# Side-chain swaps in a minibinder for Rpo3

The target is DNA-directed RNA polymerase subunit Rpo3 from unclassified Candidatus Micrarchaeota.

Target sequence: MIMKIIKETEKILEFEVECMTSEANAMRRTIIGGLPIYAIDKVVFYENNSTYFDEFIAHRIGLVPMKIPMKATEDSEEVMLTLNVSDRNVYSRDIKGEGDIKVANGDIPIVKLIENQSVRTECIARVGLGRAHAKFQAGIASYTKVSDGKFKFMVESFGQMKAKDMVLKAIDLIQANLEKVENAVE

Starting binder sequence: GTLKVTLNGKEYTIDMSKEEFDKFMKKALEIFGFDDDEDVAPLVVEAFLKKKGIKVKPSDKIKISFEQ

Predicted starting complex, target first:
Amino acid sequence: MIMKIIKETEKILEFEVECMTSEANAMRRTIIGGLPIYAIDKVVFYENNSTYFDEFIAHRIGLVPMKIPMKATEDSEEVMLTLNVSDRNVYSRDIKGEGDIKVANGDIPIVKLIENQSVRTECIARVGLGRAHAKFQAGIASYTKVSDGKFKFMVESFGQMKAKDMVLKAIDLIQANLEKVENAVE
Amino acid sequence: GTLKVTLNGKEYTIDMSKEEFDKFMKKALEIFGFDDDEDVAPLVVEAFLKKKGIKVKPSDKIKISFEQ
Repeated sequence: MIMKIIKETEKILEFEVECMTSEANAMRRTIIGGLPIYAIDKVVFYENNSTYFDEFIAHRIGLVPMKIPMKATEDSEEVMLTLNVSDRNVYSRDIKGEGDIKVANGDIPIVKLIENQSVRTECIARVGLGRAHAKFQAGIASYTKVSDGKFKFMVESFGQMKAKDMVLKAIDLIQANLEKVENAVE
Repeated sequence: GTLKVTLNGKEYTIDMSKEEFDKFMKKALEIFGFDDDEDVAPLVVEAFLKKKGIKVKPSDKIKISFEQ
């Protein structure tokens, strides 16, 4: 599968590819729903005397995009992060983790805290797939048919990984899946 | 049973019943994690043809039929 890149930024990849329609659909479906993505899936509250319910704060935390190492798979281990803030507004950058697991965008507002208000939590991130829940979705993908066997793709990343890496990972996953199908033929 | 594949006007045969093909279709759906079988049959057929050393071009049209 050979790609001709038309436009590339960190968040956008536009390219042409020669492939069958079935392969184009497999690529689009894999980019949208099949990439292994870390997202915060569980939040344990030790303190919350803000004006916001635990569930509201947890929901907003869960939508914060996480940076994804290329080695991540569905079998990757859960990761613990913490969010401990008092007396000031809380942003996604306040979510702290170990190693290379961190938020992708630190400027997302989570909650507003004033003097004598605190939020203290543990956050559990796990790998999931966008087809199971939208918080695990890495971005969007669409294509148009240029001619028989030729398609133009547009891929936009939500920030967890570069748009080009999303496509490269999807191609690798599709190739591995085709090999599994071939090996299942007796 | 025999699966006949027409690839851009050329015919190829594979020793496979419709029942066997349907089993591979279900397995392919599980492997890819797709929620429906839209466009899965061409992927399965492509895998069979590649295993037999037959090249499939991007613009090729795949048609299938079964013989007893």

All structures and binding effects described here are computed, and none has been measured.

## Where the binder's helices meet the target

What happens with binder swaps F32->D in helix 1 and E46->L in helix 2?

Prediction: a large loss against the starting design, which remains the reference, meaning the best design so far. Binder F32 rests against target I174, N177 and L178. Aspartate abandons that largely greasy patch for a salt bridge with target R131, and lies near the like charge of target E74. L46 keeps the contact with target M20. Losing the ring is a plausible cause, though the swaps are not separated.

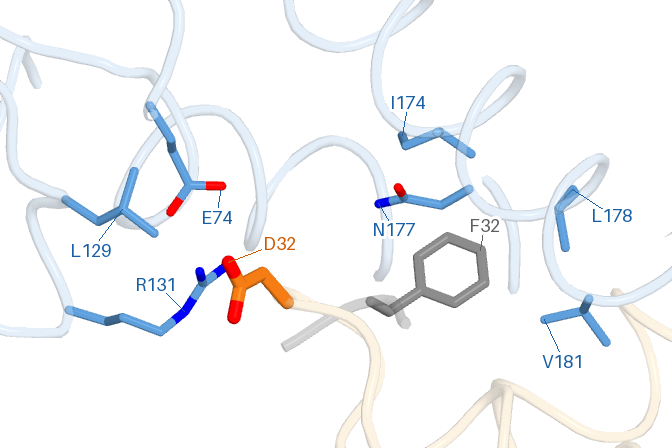
F32->D near target R131, I174, N177 and L178, with the old side chain gray, the new one orange and target residues blue. In every panel, a dashed line is a polar contact in that particular model; the description keeps to bonds found in a majority of the models.

How does a mutant with I31->L in helix 1 and A47->F in helix 2 compare?

Prediction: affinity rises, and this mutant becomes the reference. Binder A47 touches target V181 and E182, whereas the larger F47 spreads across L178, E179 and E182. Binder L31 stays against target N177 and K180, leaves V181 and adds a backbone hydrogen bond to N177. The ring may cover surface that alanine cannot reach, but the gain belongs to the pair.

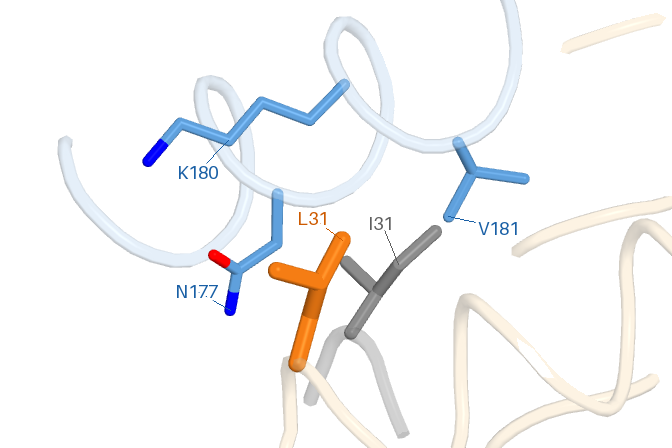
I31->L beside target N177, K180 and V181.

What follows from F24->L in helix 1 together with F47->Y?

Prediction: essentially no change, so the reference stays. Binder L24 keeps the phenylalanine's contacts with target V181 and V185 but no longer reaches E182. Y47 covers the same surface as F47 and hydrogen-bonds to target E182. That bond may only repay the cost of taking the polar groups out of water.

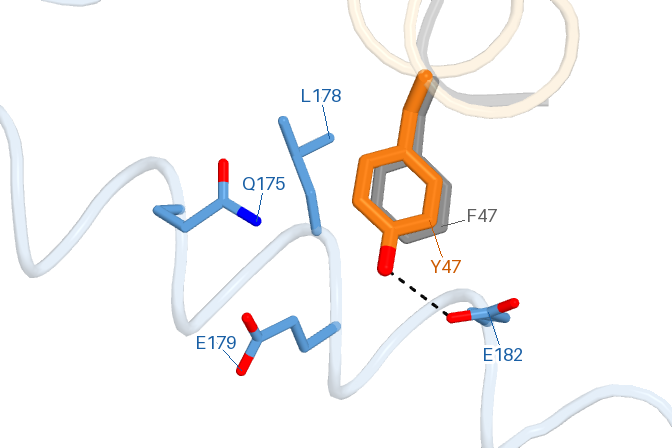
F47->Y with target L178, E179 and E182.

And if F47->Y is paired with K51->Q, also in helix 2?

Prediction: affinity holds about level, and neither swap is kept. Binder Y47 again bonds to target E182, while Q51 gives up the lysine's salt bridge and only grazes that residue. Either the bridge is worth little or the tyrosine makes up for it.

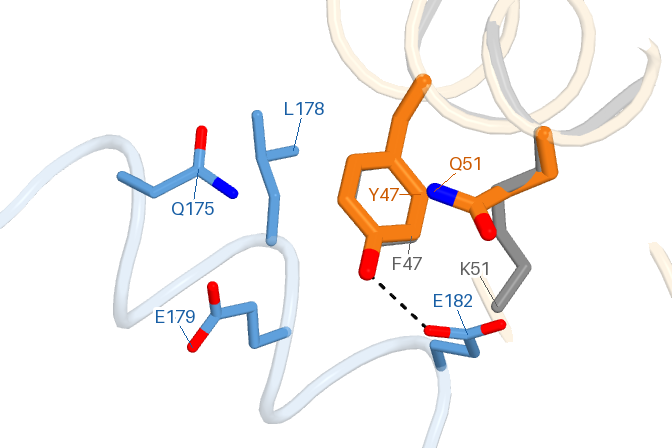
F47->Y and K51->Q near target L178, E179 and E182.

## The end of helix 1 and the surrounding charges

What comes of combining F32->K with I62->F in strand 3?

Prediction: affinity falls sharply. In the reference, binder F32 lies on its patch and makes a backbone hydrogen bond to target R131, while I62 touches target M20. The mutant cannot be placed reliably on the target, so its contacts offer no explanation. A lysine may be poorly suited to greasy surface near an arginine.

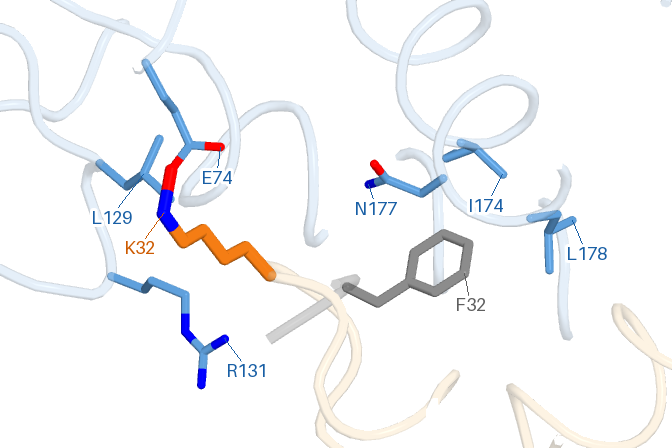
F32->K with target R131, I174, N177 and L178.

How does F32->R fare alongside the loop swap P58->Q?

Prediction: a large loss, with no trustworthy bound arrangement. Binder P58 normally sits against target E18, C19 and G149, and replacing it could loosen the loop. Arginine also puts a charge where F32 offers a nonpolar face. Either could contribute.

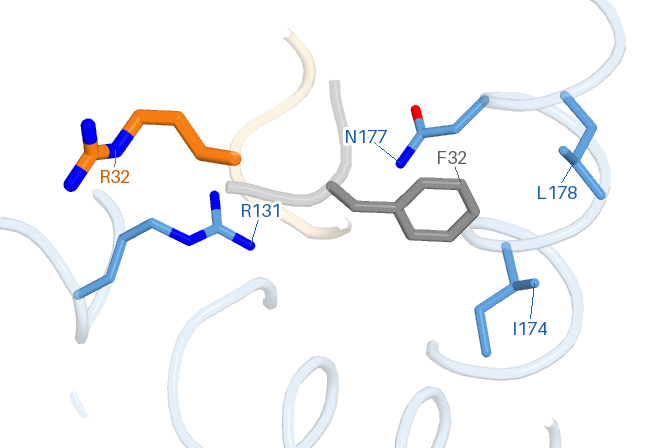
F32->R near target R131, I174, N177 and L178.

What do L43->F and K51->E do in helix 2?

Prediction: affinity drops steeply. Binder L43 touches target S22 and E23, and F43 extends to A26 and L178 as well. At binder position 51, a salt bridge with target E182 turns into a meeting of like charges. Binder D36 also loses its bridge to target R29, although binder E38 gains one. Repulsion, or a ring that shifts the fit, could outweigh the added contact.

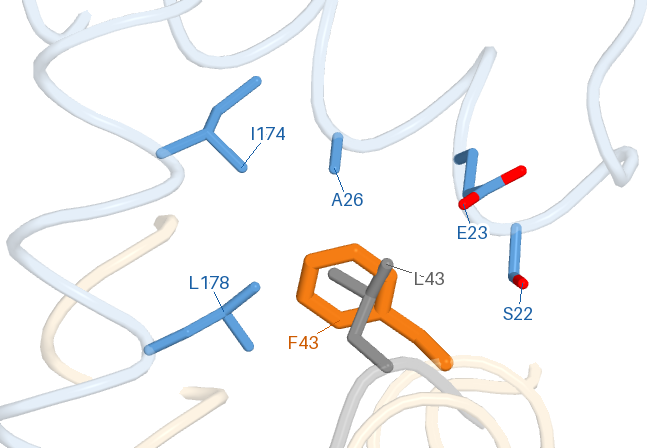
L43->F among target S22, E23, A26 and L178.

What is the effect of D35->Q, in the loop after helix 1, with E46->A?

Prediction: no appreciable change, and the reference stands. Binder Q35 loses the aspartate's salt bridge with target R29. A46 still touches target M20 and removes a negative charge beside target E23, which now pairs with binder K50. These effects may cancel, or each may be small.

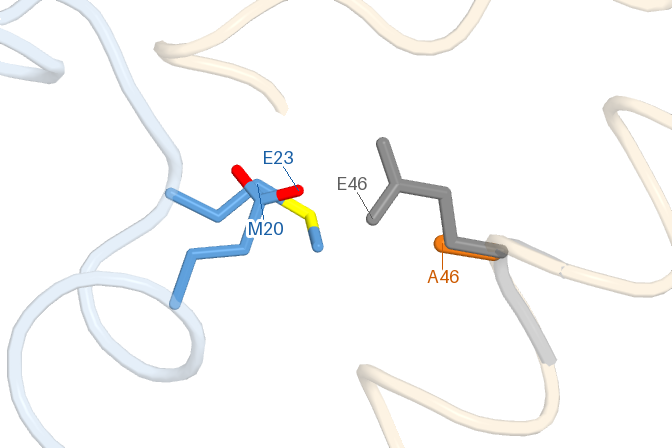
E46->A beside target M20 and E23.

Where does F32->N with the neighbouring loop swap F34->Y lead?

Prediction: to a large loss. Binder N32 hydrogen-bonds to target N177 but gives up I174 and L178. Y34 keeps the phenylalanine's contacts with target A26 and R29 and adds a bond to the A26 backbone. With that ring's contacts preserved, the missing ring at 32 is the likelier cause.

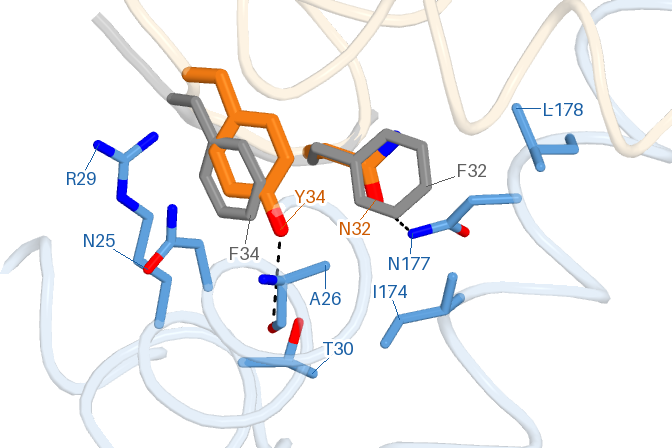
F32->N and F34->Y near target A26, R29, I174, N177 and L178.

## Along helix 1 and into the loop

How does the binder respond to F24->R and E46->K?

Prediction: a gain, making this mutant the reference. Binder R24 retains the phenylalanine's contacts with target V181 and V185 and hydrogen-bonds to the backbone of V181 and E182. Arginine offers both a greasy stem and a tip that donates hydrogen bonds. Binder K46 stays on target M20 and replaces the repulsion from E23 with a salt bridge. Both changes look chemically favorable, and their shares are unknown.

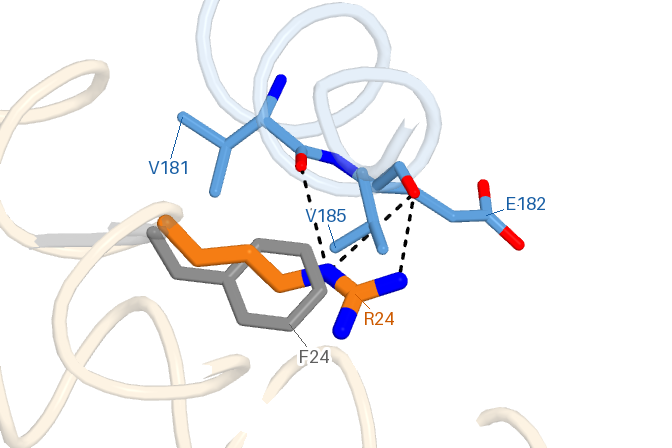
F24->R with target V181, E182 and V185.

What about F32->L with F34->M?

Prediction: affinity falls. Binder L32 holds on to target I174 but not N177 or L178, while M34 still meets target A26 and R29. Binder D39 also lets go of target N25. The loss is milder than in the earlier position 32 mutants, suggesting that leucine partly stands in for the ring.

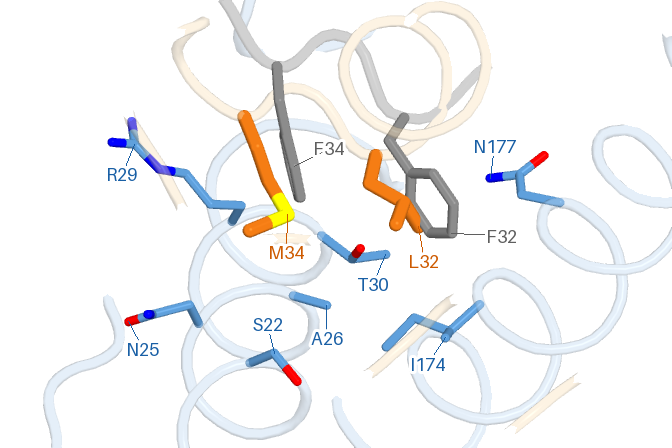
F32->L and F34->M near target A26, R29, I174 and N177.

What results when the same positions take F32->A and F34->L?

Prediction: a large loss. Binder A32 makes a backbone hydrogen bond to target N177 but leaves I174 and L178 untouched. L34 meets target A26 and no longer R29. Nonpolar character alone seems insufficient here, and size probably matters too.

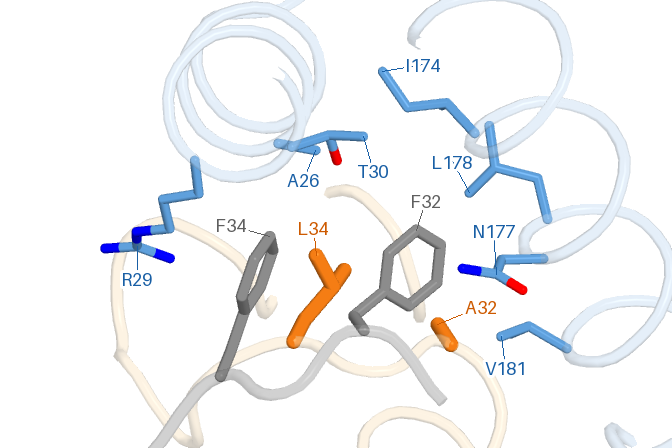
F32->A and F34->L with target A26, R29, I174, N177 and L178.

## Helix 2 and its neighbours

How do P42->V and K46->E, both in helix 2, affect the design?

Prediction: affinity is about the same, so the reference is retained. Binder V42 adds target M20 to the proline's contact with S22. E46 trades the salt bridge with target E23 for a like-charge encounter. Unless valine compensates, that bridge contributes little, which hints that R24 mattered more in the earlier gain.

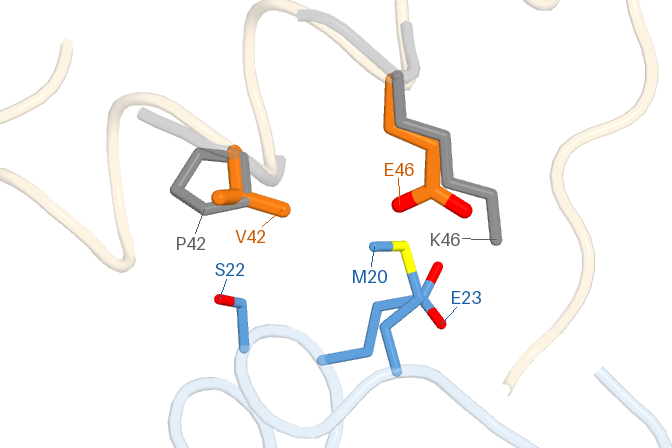
P42->V and K46->E beside target M20, S22 and E23.

What does A28->V in helix 1 do together with F47->I?

Prediction: affinity declines. Binder V28 touches target V181, as alanine does. I47 keeps target L178 and E182 but exchanges E179 for V181, while binder R24 and K27 lose contact with target V185 and A184, respectively. A flat ring may fit better at 47, or the branched side chains may crowd V181.

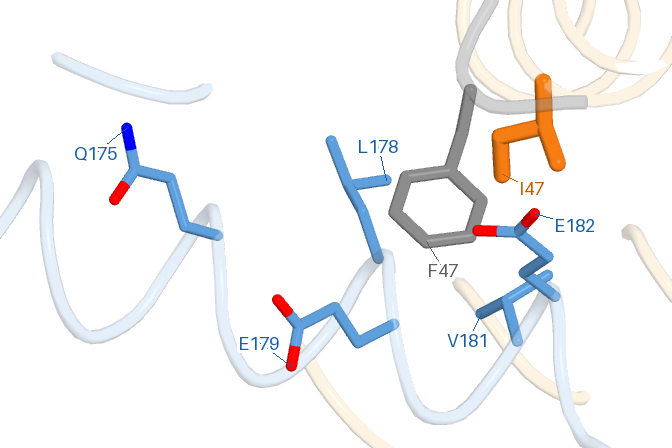
F47->I among target L178, E179, V181 and E182.

How does F48->I in helix 2 fare with K63->T in strand 3?

Prediction: no real shift, and neither swap carries forward. Binder I48 largely withdraws from target E182, which F48 touches, and position 63 makes no lasting contact either way. Binder R24 exchanges its bonds to the target backbone for a salt bridge with E182. The ring at 48 appears dispensable.

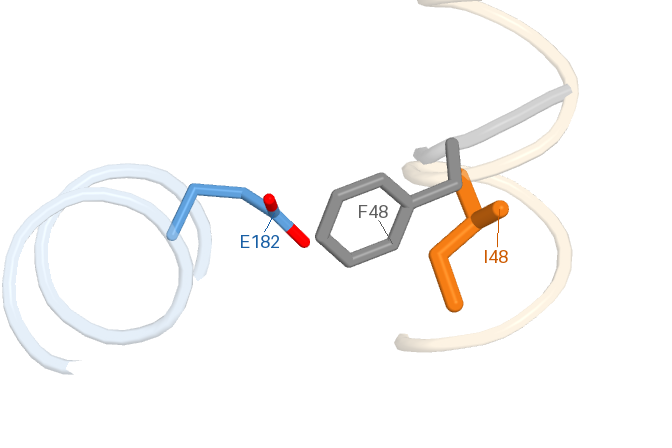
F48->I beside target E182.

What happens when K46->W joins K51->Q?

Prediction: a loss. Binder W46 touches target M20 and L178 but gives up the bridge to E23, and Q51 loses the bridge to target E182. Binder R24 also loses its bonds to the target backbone. Other mutants tolerate losing either bridge, so the cost may come from losing both or from tryptophan's bulk.

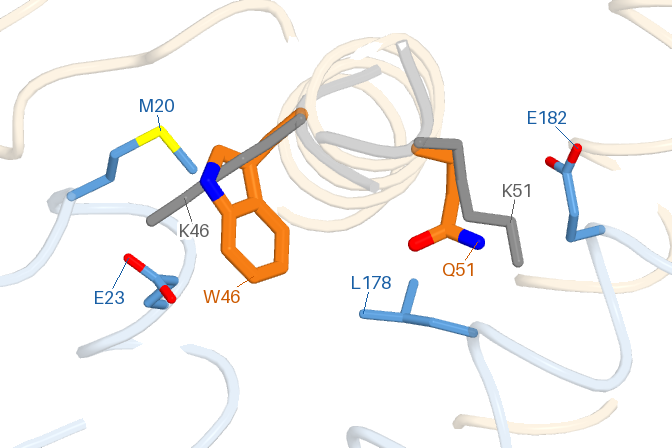
K46->W and K51->Q near target M20, E23, L178 and E182.

What is the result of the loop swap D39->L with L43->Y?

Prediction: affinity falls a long way. Binder L39 still touches target N25 but cannot make the aspartate's hydrogen bond to it or the salt bridge to target R29. Y43 leaves target S22, keeps E23 and reaches A26, I174 and L178. As with F43, wider contact accompanies a loss, though each ring arrives with another swap that may be responsible.

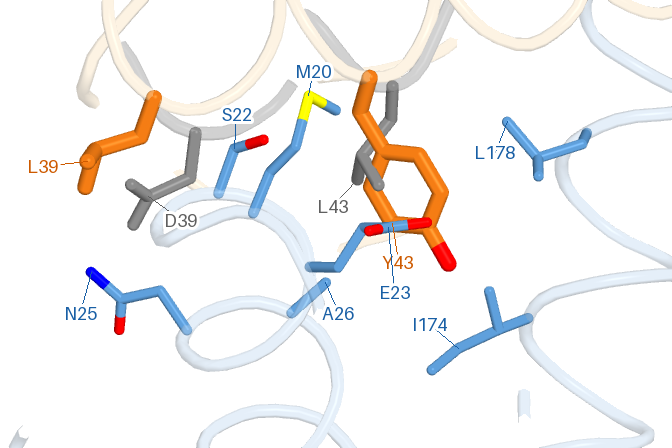
D39->L and L43->Y near target S22, E23, N25, A26, I174 and L178.

## The whole interface

The best design overall carries F24->R, I31->L, E46->K and A47->F. It shows a predicted gain over the start, and its interface is modelled with confidence.

Final binder sequence: GTLKVTLNGKEYTIDMSKEEFDKRMKKALELFGFDDDEDVAPLVVKFFLKKKGIKVKPSDKIKISFEQ

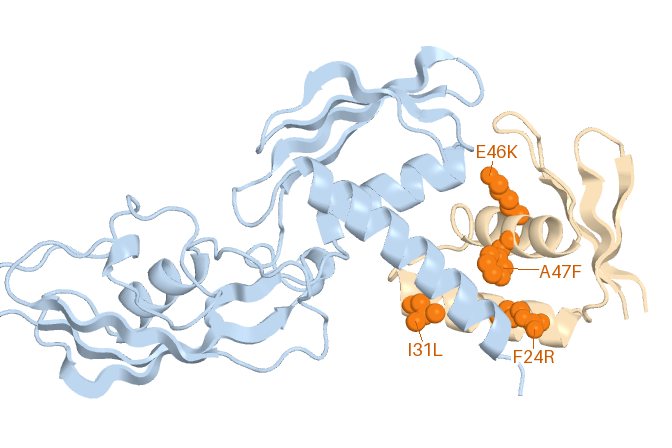
The final complex, with the target pale blue, the binder pale orange and side chains that differ from the start shown as orange spheres.

The predictions favor aromatic rings on the target's helical surface. Binder F32 covers target I174, N177 and L178, and every mutant replacing it shows a predicted loss, although each includes another swap. Binder position 47, over target L178, E179 and E182, accepts phenylalanine or tyrosine. Nearby, the favored design has L31 against target N177 and K180, and R24 against V181 and V185.

In the binder's loop, the predictions support keeping F34 against target A26 and R29, and D39 as a polar partner for N25 and R29. Lysines at binder positions 46 and 51 complement target E23 and E182, but neither bridge appears essential alone, and positions 35, 42, 48 and 63 tolerate the swaps tried.

Above all, the predictions argue against small, polar or charged residues at binder position 32. With less certainty, they disfavor rings at 43, tryptophan at 46, a negative charge at 51, leucine at 39, and valine at 28 paired with isoleucine at 47.